How does an antibody grip a surface where greasy leucines sit side by side with serines and aspartates? Burying the first kind is favorable, while burying the second means replacing the hydrogen bonds they make with water. That is the problem posed by our target, a bacterial anti-sigma factor antagonist. Every structure and binding outcome you will meet here is a model's prediction, not a measurement.

Here is the target: MSLSIHIDPLEDHWVLKLDGGLDYSECASFRMTVDRVLRDAPPSTIIDLTGVDYLDSSGLGLLLSLSKEYGATGGRLVLVTNEVVDNILELTRLSSIFSTAPGVEEARQMLADTARL

And here is our starting Fv: VH: QVQLQESGPGLVKPSETLSLTCTVSGGSIDSSNNDWGWIRQPPGKGLEWIGSILFSTNTNYNPSLKSRVTISVDTSKNQFSLKMNSMTAADTAVYYCARLIAVFELSGGGISDPFFQYWGQGTLVTVSS VL: QSALTQPPSVSGAPGQRVAISCTGSSANIGAGNYVHWYQQLPRTAPKLLIYGNNKRPSGVPDRFSGSQSGTSASLVITGLQPEDEADYFCQSWDSSLKAAVFGTGTKVTVL

Predicted starting complex, target first:
């Protein structure tokens, strides 16, 4: 499985749209992309997972690591998910760890609300 | 690459508890590297999955063993562990620790489908009086 | 009875092709669960050889290939080498047993 990543760089956040497989073979490439975002961009990122059709525990573990890194910089990571991804987060007991939204616009609203606090 | 090494007693008396530790080297147990399992192999026989732990807390045990088994992670020591109660002669085997990758089934959002990426050398545990 | 059945042994001369079957059921391979394969050299730990039915980890020669159809899977070794003499195990998830299950194992002998 291959992963394609579309980056939409905005002034106060970036949106990363993932399509394909987020598996252990793709984690190094995905990590490199996010590291570039963290170097060049504002502290918050939206990762849209709705185009992901394969996910393994390495991919999920990387998302956890990234969420921790964003929190450490004072920024946020918001995942845009679908029903299947939400079920996986529930089964792995990670639902409360991630900020999730059903769409990109809702994710943007979550970032805006947190920034005012 | 991550390397794994089992440690613990080679001899256990019937009815006692087995306690094994797996030390991880060549990498840290952290958010992106925290999926571990135990597998055993009776001498000259096939492999049996004992259980798995994902992300330090999400445990899944072979139902045939689940009443006797506990798997845990100690990230500060870079180790994970197996405890198995009420040992019998039938539990004599080589015990392997392993790093696993679990594949999630997106169509049903269901149970993980693990494969075992890296294995320790194994340690023989004999249950005998 | 084992949930995944393999022939006890197969053999071939160097350079030949051998195939190892892994026969499962509707509860495991037939449920759409992936098949993984492990090589166990004498007196060593198993080593991952094939994952996700047909994918090779880095370092595994392309003479090893896997496939899945229906309730069964197959590991094929082409260009058989003396160092391929080992035990081979398939593995899948069994939805009925709620367990990872390993095949009965196949000893490959190089003649």
């Amino acid at each position: 499985m291959s992963l394609s990543i579309h980056i939409d760089p905005l002034e106060d956040h970036w949106v990363l749209k993932l399509d394909g497989g987020l598996d252990y073979s793709e984690c190094a490439s995905f990590r490199m992309t996010v590291d570039r975002v963290l170097r060049d961009a504002p502290p918050s990122t939206i990762i849209d997972l709705t185009g992901v059709d394969y996910l393994d525990s390495s991919g999920l573990g990387l998302l956890l690591s990234l969420s921790k890194e964003y929190g450490a910089t004072g920024g946020r990571l918001v995942l845009v998910t679908n029903e299947v991804v939400d079920n996986i987060l529930e089964l792995t007991r990670l639902s409360s760890i991630f900020s999730t939204a059903p769409g990109v616009e809702e994710a943007r609203q979550m970032l805006a609300d947190t920034a005012r606090l | 690459q991550v390397q794994l090494q089992e440690s613990g007693p080679g001899l256990v008396k019937p009815s006692e508890t087995l306690s094994l530790t797996c030390t991880v080297s060549g990498g840290s147990i952290d958010s992106s590297n925290n999926d571990w399992g135990w597998i055993r192999q009776p001498p000259g026989k096939g492999l049996e999955w004992i259980g798995s732990i994902l992300f330090s807390t999400n445990t899944n045990y072979n139902p045939s063993l689940k009443s006797r088994v506990t798997i845990s992670v100690d990230t500060s020591k870079n180790q994970f562990s197996l405890k198995m109660n009420s040992m019998t002669a039938a539990d004599t085997a080589v015990y392997y620790c392993a790093r696993l990758i679990a594949v999630f089934e997106l169509s049903g959002g269901g149970i993980s489908d693990p494969f075992f990426q890296y294995w320790g050398q194994g340690t023989l545990v004999t249950v005998s009086s | 009875q084992s949930a995944l059945t393999q022939p006890p042994s197969v053999s071939g001369a160097p350079g030949q092709r051998v195939a190892i079957s892994c026969t499962g059921s509707s509860a495991n391979i037939g449920a759409g669960n992936y098949v993984h394969w492990y090589q166990q050299l004498p007196r060593t730990a198993p080593k991952l050889l094939i994952y996700g039915n047909n994918k090779r980890p880095s370092g595994v020669p392309d003479r090893f290939s896997g496939s899945q159809s229906g309730t069964s899977a197959s590991l094929v070794i082409t260009g058989l080498q003396p160092e391929d003499e080992a035990d081979y195990f398939c593995q899948s998830w069994d939805s009925s047993l709620k367990a990872a299950v390993f095949g009965t194992g196949t000893k490959v002998t190089v003649l």

Numbering runs sequentially along each chain. Antibody residues carry a VH or VL label, and unlabelled residues belong to the target. Each trial modifies the parent, the best design so far.

## Trial 1

We begin with VH Phe55Tyr and VH Phe115Ala, and the prediction is a large loss in affinity. VH Phe55, in CDR-H2, lies against Ser57, Leu60, Gly61, Leu64 and Leu94. Tyrosine hydrogen-bonds to the Ser57 backbone and reaches Thr92, but gives up Gly61 and Leu64. In CDR-H3, alanine loses the contact VH Phe115 made with Tyr24. Either loss of packing could be responsible. We keep the parent.

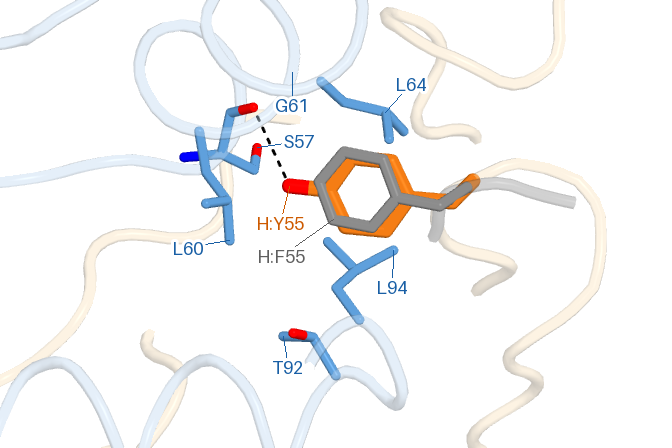
VH Phe55Tyr near Ser57, Leu60 and Leu64, with the old side chain gray, the new one orange and target residues blue. These views use one predicted model apiece and draw its polar contacts as dashes; only those that persist from model to model count as bonds in the text.

## Trial 2

VH Asn58Leu with VH Gln117Glu is predicted to leave the antibody binding more tightly. In CDR-H2, leucine trades a hydrogen bond to the Leu91 backbone for packing against Thr92. In CDR-H3, glutamate still rests on Tyr24 and adds a hydrogen bond, plausibly because a carboxylate is a good acceptor for a phenolic hydroxyl. We cannot divide the credit, and both substitutions go into the new parent.

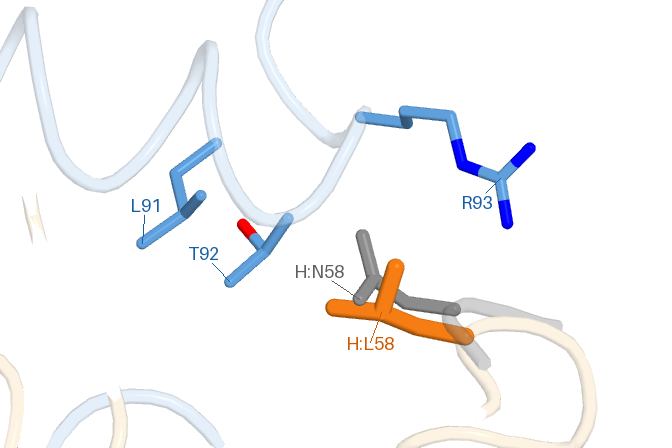
VH Asn58Leu beside Leu91, Thr92 and Arg93.

## Trial 3

The variant with VH Ile101Ser and VH Ala102His shows much poorer predicted binding. VH Ile101, in CDR-H3, touches Tyr24, Asp56 and Ser58. Serine gains hydrogen bonds to Ser58 but lets go of Tyr24, and the bond from VH Glu117 to Tyr24 disappears too. Histidine preserves its position's backbone bonds to Ser57. Perhaps the new polar contacts cannot repay a weaker hold on Tyr24. The parent stays.

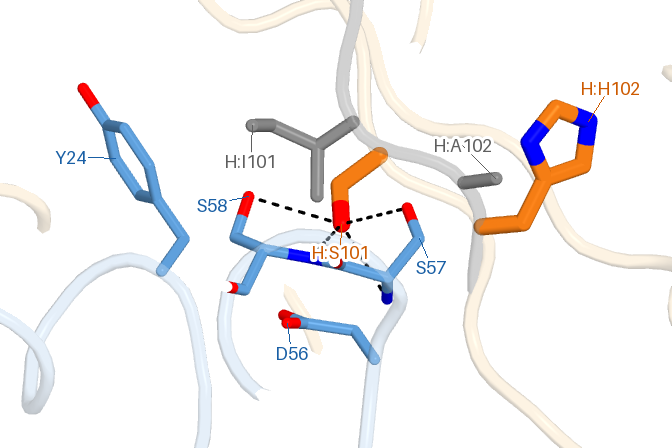
VH Ile101Ser and VH Ala102His with Tyr24, Asp56, Ser57 and Ser58.

## Trial 4

Next come VH Leu58Asn and VH Phe115Gly, and modelled affinity worsens sharply. The parent's residues here touch Thr92 and Tyr24, respectively, but the variant cannot be placed reliably on the target. Since the starting design tolerated that asparagine, I suspect the glycine, which removes a ring and loosens the backbone. Neither is kept.

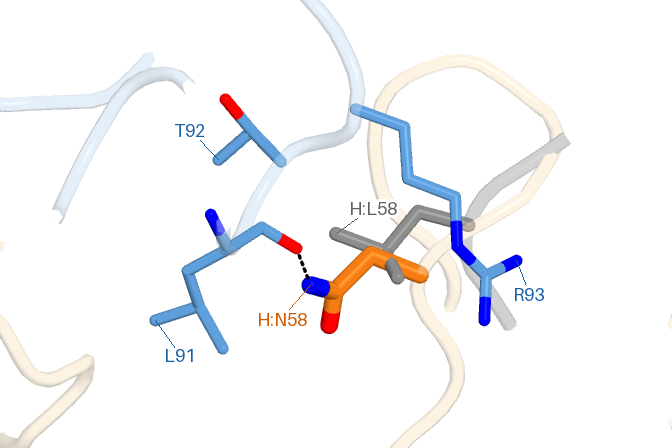
VH Leu58Asn near Leu91, Thr92 and Arg93.

## Trial 5

With VH Ala102Ser and VH Glu117Gly, the model returns a large loss in affinity. Again we have no trustworthy complex to inspect. VH Ala102 holds Ser57 through its backbone, which serine could in principle also do, whereas glycine cannot supply the side chain that VH Glu117 offers Tyr24. That is only a possible explanation. The parent is unchanged.

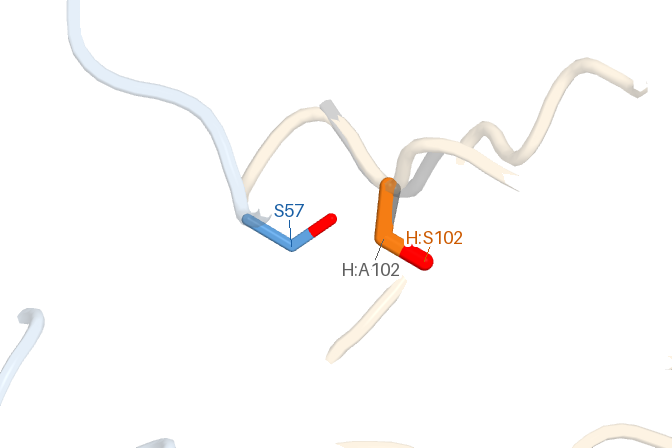
VH Ala102Ser next to Ser57.

## Trial 6

VH Leu106Ile plus VH Gly110Arg, both in CDR-H3, is expected to bind less tightly. The leucine spans Val84, Asn87 and Ile88 on a target helix, while isoleucine, branching closer to the backbone, reaches only Val84. Arginine merely grazes Leu91, as glycine did. Shape may therefore matter even between isomers, though the arginine could contribute. We discard both.

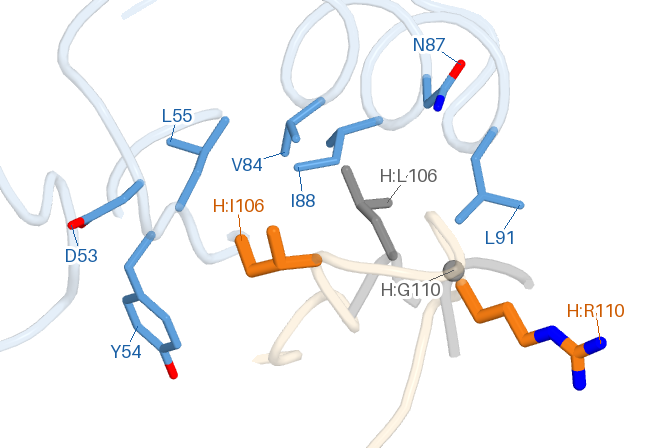
VH Leu106Ile and VH Gly110Arg with Val84, Asn87, Ile88 and Leu91.

## Trial 7

The variant carrying VH Asp35Asn and VH Phe104Leu shows poorer binding in the model. In CDR-H1, asparagine loses the aspartate's hydrogen bond to Ser57. In CDR-H3, leucine retains Asp56, Ser57, Leu60 and Ile88 but falls short of Leu91 and Thr92, which the larger ring reached. A few new contacts elsewhere apparently do not compensate, so the parent stands.

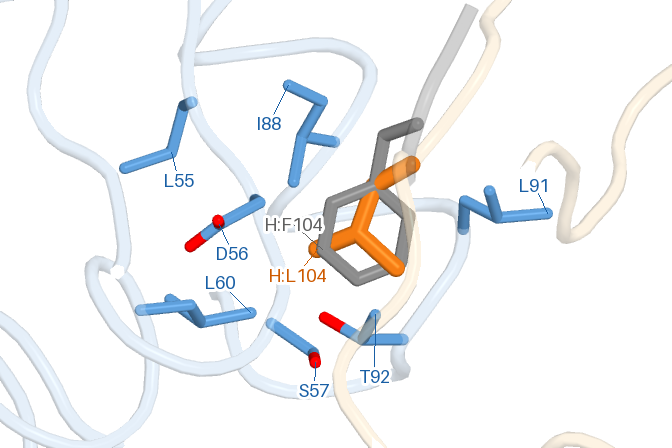
VH Phe104Leu among Ser57, Leu60, Ile88, Leu91 and Thr92.

## Trial 8

Now take VH Ser31Asn and VH Phe115Tyr: predicted affinity falls steeply. The CDR-H1 serine touches Leu64 and Ser65 and hydrogen-bonds to Lys68, but asparagine finds no lasting contact. Tyrosine only brushes Tyr24 and Asp56, so an aromatic ring alone does not seem to guarantee the old packing. A salt bridge appears between VL Lys55 and Asp23 without rescuing the variant, and we set it aside.

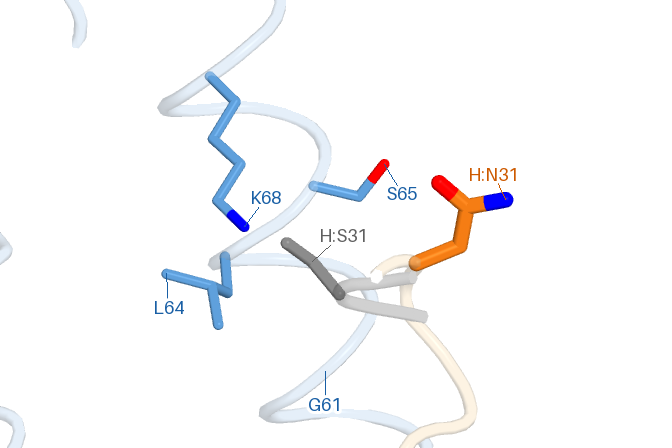
VH Ser31Asn near Leu64, Ser65 and Lys68.

## Trial 9

For VH Asn60Asp with VH Pro114Leu, the calculation gives a gain in affinity. Neither position, in CDR-H2 and CDR-H3 respectively, makes steady contact with the target before or after. Elsewhere, though, VH Phe55 picks up Gly61, and VH Thr57 hydrogen-bonds to the Thr92 backbone and leans on Arg93. The effect looks indirect, perhaps a change in how the loops settle, and we cannot say which substitution causes it. Both join the parent.

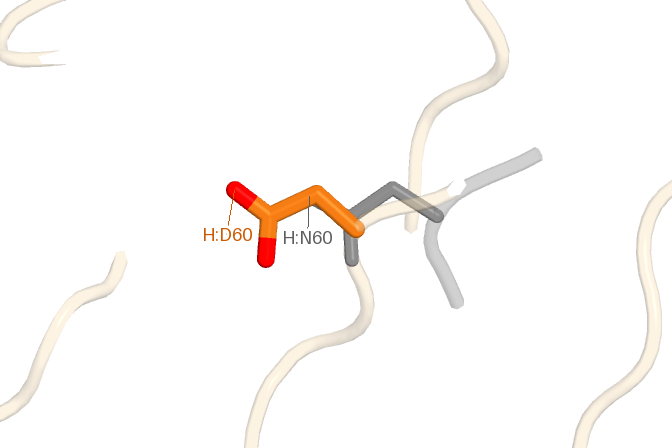
VH Asn60Asp, with no target residue close enough to draw.

## Trial 10

VH Phe55Asp with VH Ile101Phe is predicted to leave the antibody binding far less tightly. No dependable binding geometry emerges. Aspartate would put a charge where the ring met Leu60, Leu64 and Leu94, and phenylalanine might crowd the space isoleucine occupied by Tyr24, Asp56 and Ser58. These are chemical guesses. We stay with the parent.

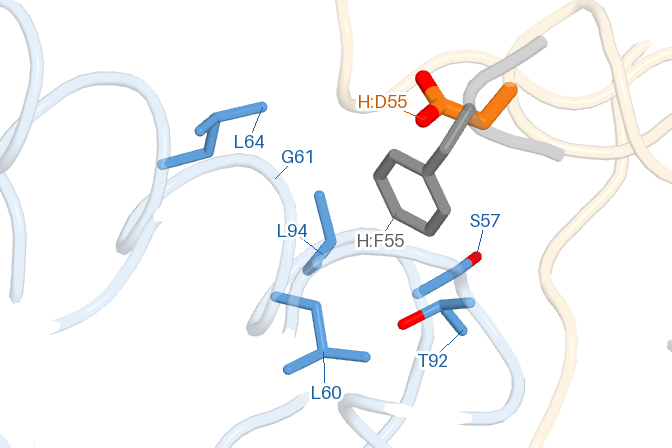
VH Phe55Asp with Leu60, Leu64 and Leu94.

## Trial 11

The variant combining VH Phe55Leu and VL Tyr51Phe shows much poorer computed binding. The VL framework position keeps its contacts with Tyr24 and Ser25. Leucine, however, retains only Thr92 from the broad patch VH Phe55 covered. Together with the tyrosine and aspartate results, this suggests the patch wants a broad, wholly nonpolar ring. Neither substitution is adopted.

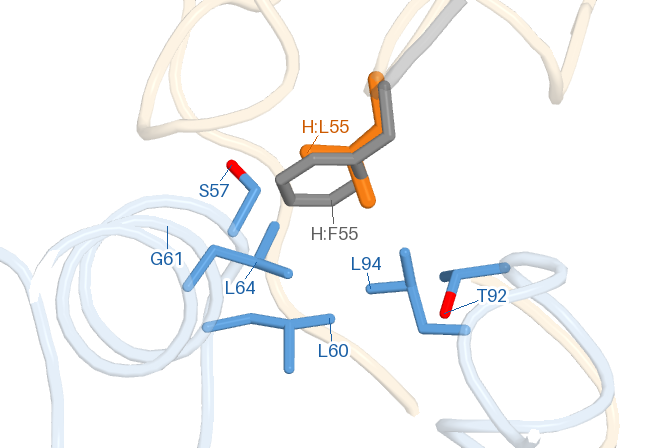
VH Phe55Leu near Leu60, Gly61, Leu64, Thr92 and Leu94.

## Trial 12

Consider VH Leu58Phe and VH Phe104Thr: expected affinity is far worse. The model finds no convincing placement. In the parent, VH Leu58 now rests on Leu91, while VH Phe104 forms a backbone bond with Leu55 and fits among Leu60, Ile88, Leu91 and Thr92. Small, polar threonine would probably underfill that space, although the added ring could also interfere. The parent remains.

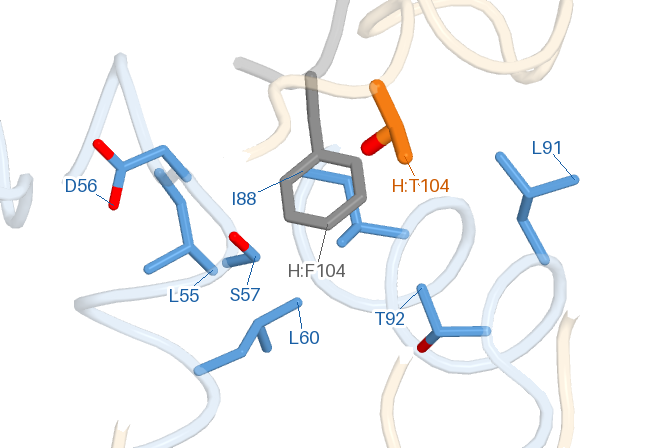
VH Phe104Thr among Leu55, Leu60, Ile88, Leu91 and Thr92.

## Trial 13

VH Glu105Met with VH Phe115Leu brings a large predicted loss in affinity. Methionine drops the glutamate's marginal contact with Val84, and leucine still touches Tyr24. These local changes hardly explain so large an effect. Notice, though, that VH Thr57 loses Thr92 and Arg93 and VH Phe55 loses Gly61, hinting at a wider shift. We retain the parent.

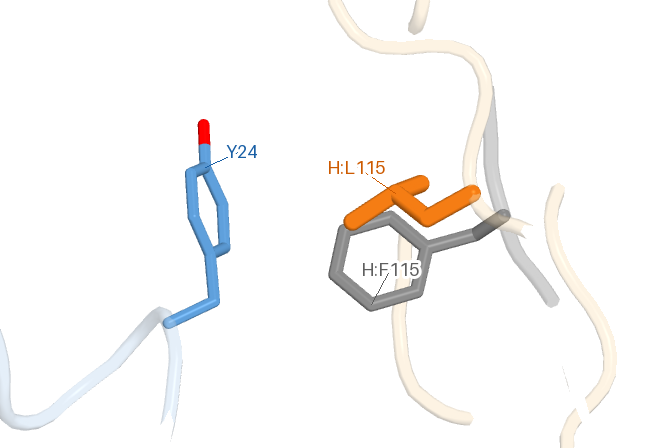
VH Phe115Leu beside Tyr24.

## Trial 14

VH Val103Pro with VL Tyr34Ser is predicted to bind less tightly. In CDR-H3, proline only skims Tyr54 and Asp56, where valine packed. In CDR-L1, serine loses the tyrosine's contact with Tyr54. Both thus uncover the same target ring, a plausible cost, and VH Thr57 and VH Leu58 lose contacts too. Neither is carried forward.

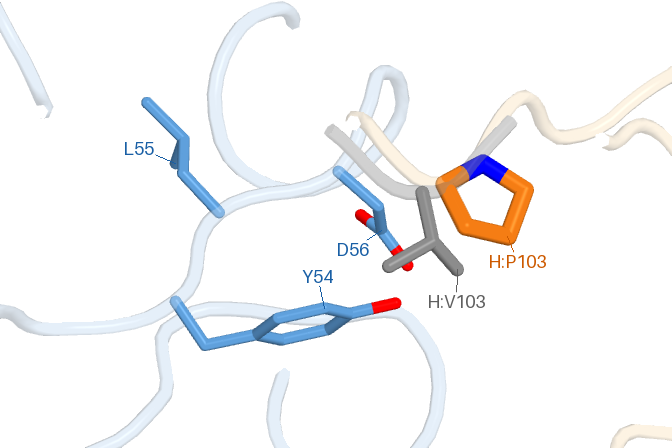
VH Val103Pro with Tyr54, Leu55 and Asp56.

## What the target wants

The best design is the parent from trial 9, carrying VH Asn58Leu, Asn60Asp, Pro114Leu and Gln117Glu. It is predicted to bind far better than the start, with a confidently modelled interface.

Here is its sequence: VH: QVQLQESGPGLVKPSETLSLTCTVSGGSIDSSNNDWGWIRQPPGKGLEWIGSILFSTLTDYNPSLKSRVTISVDTSKNQFSLKMNSMTAADTAVYYCARLIAVFELSGGGISDLFFEYWGQGTLVTVSS VL: QSALTQPPSVSGAPGQRVAISCTGSSANIGAGNYVHWYQQLPRTAPKLLIYGNNKRPSGVPDRFSGSQSGTSASLVITGLQPEDEADYFCQSWDSSLKAAVFGTGTKVTVL

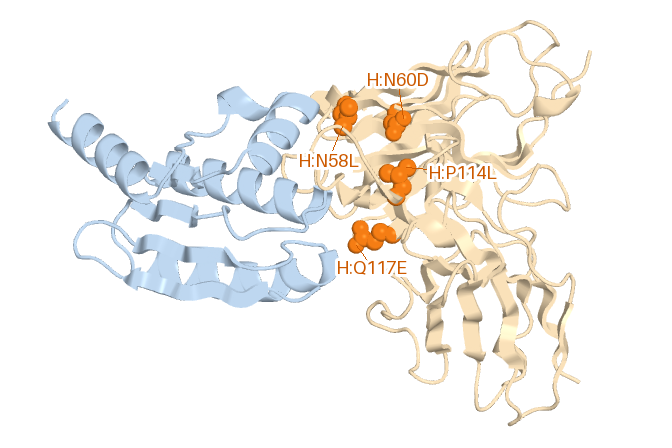
The final complex, with the target pale blue, the antibody pale orange and side chains differing from the start as orange spheres.

Remember that substitutions came in pairs, so preferences at single positions are inferences. The predictions favor phenylalanine at VH 55, over Leu60, Leu64 and Leu94, and at VH 104, reaching Ile88, Leu91 and Thr92. They favor surrounding Tyr24 with VH Ile101, VH Phe115 and VL Tyr51, plus a hydrogen bond from VH Glu117, and covering Tyr54 with VH Val103 and VL Tyr34.

The CDR-H3 backbone at VH 102 and 104 satisfies polar groups on Ser57 and Leu55. At the edges, the model prefers a small serine at VH 31 and leucine at VH 58 and 106, with the VH Asp60 and VH Leu114 pair apparently helping from outside the interface.

What the predictions discourage is shrinking those three phenylalanines, making them more polar, or giving up broad nonpolar packing for a stray hydrogen bond.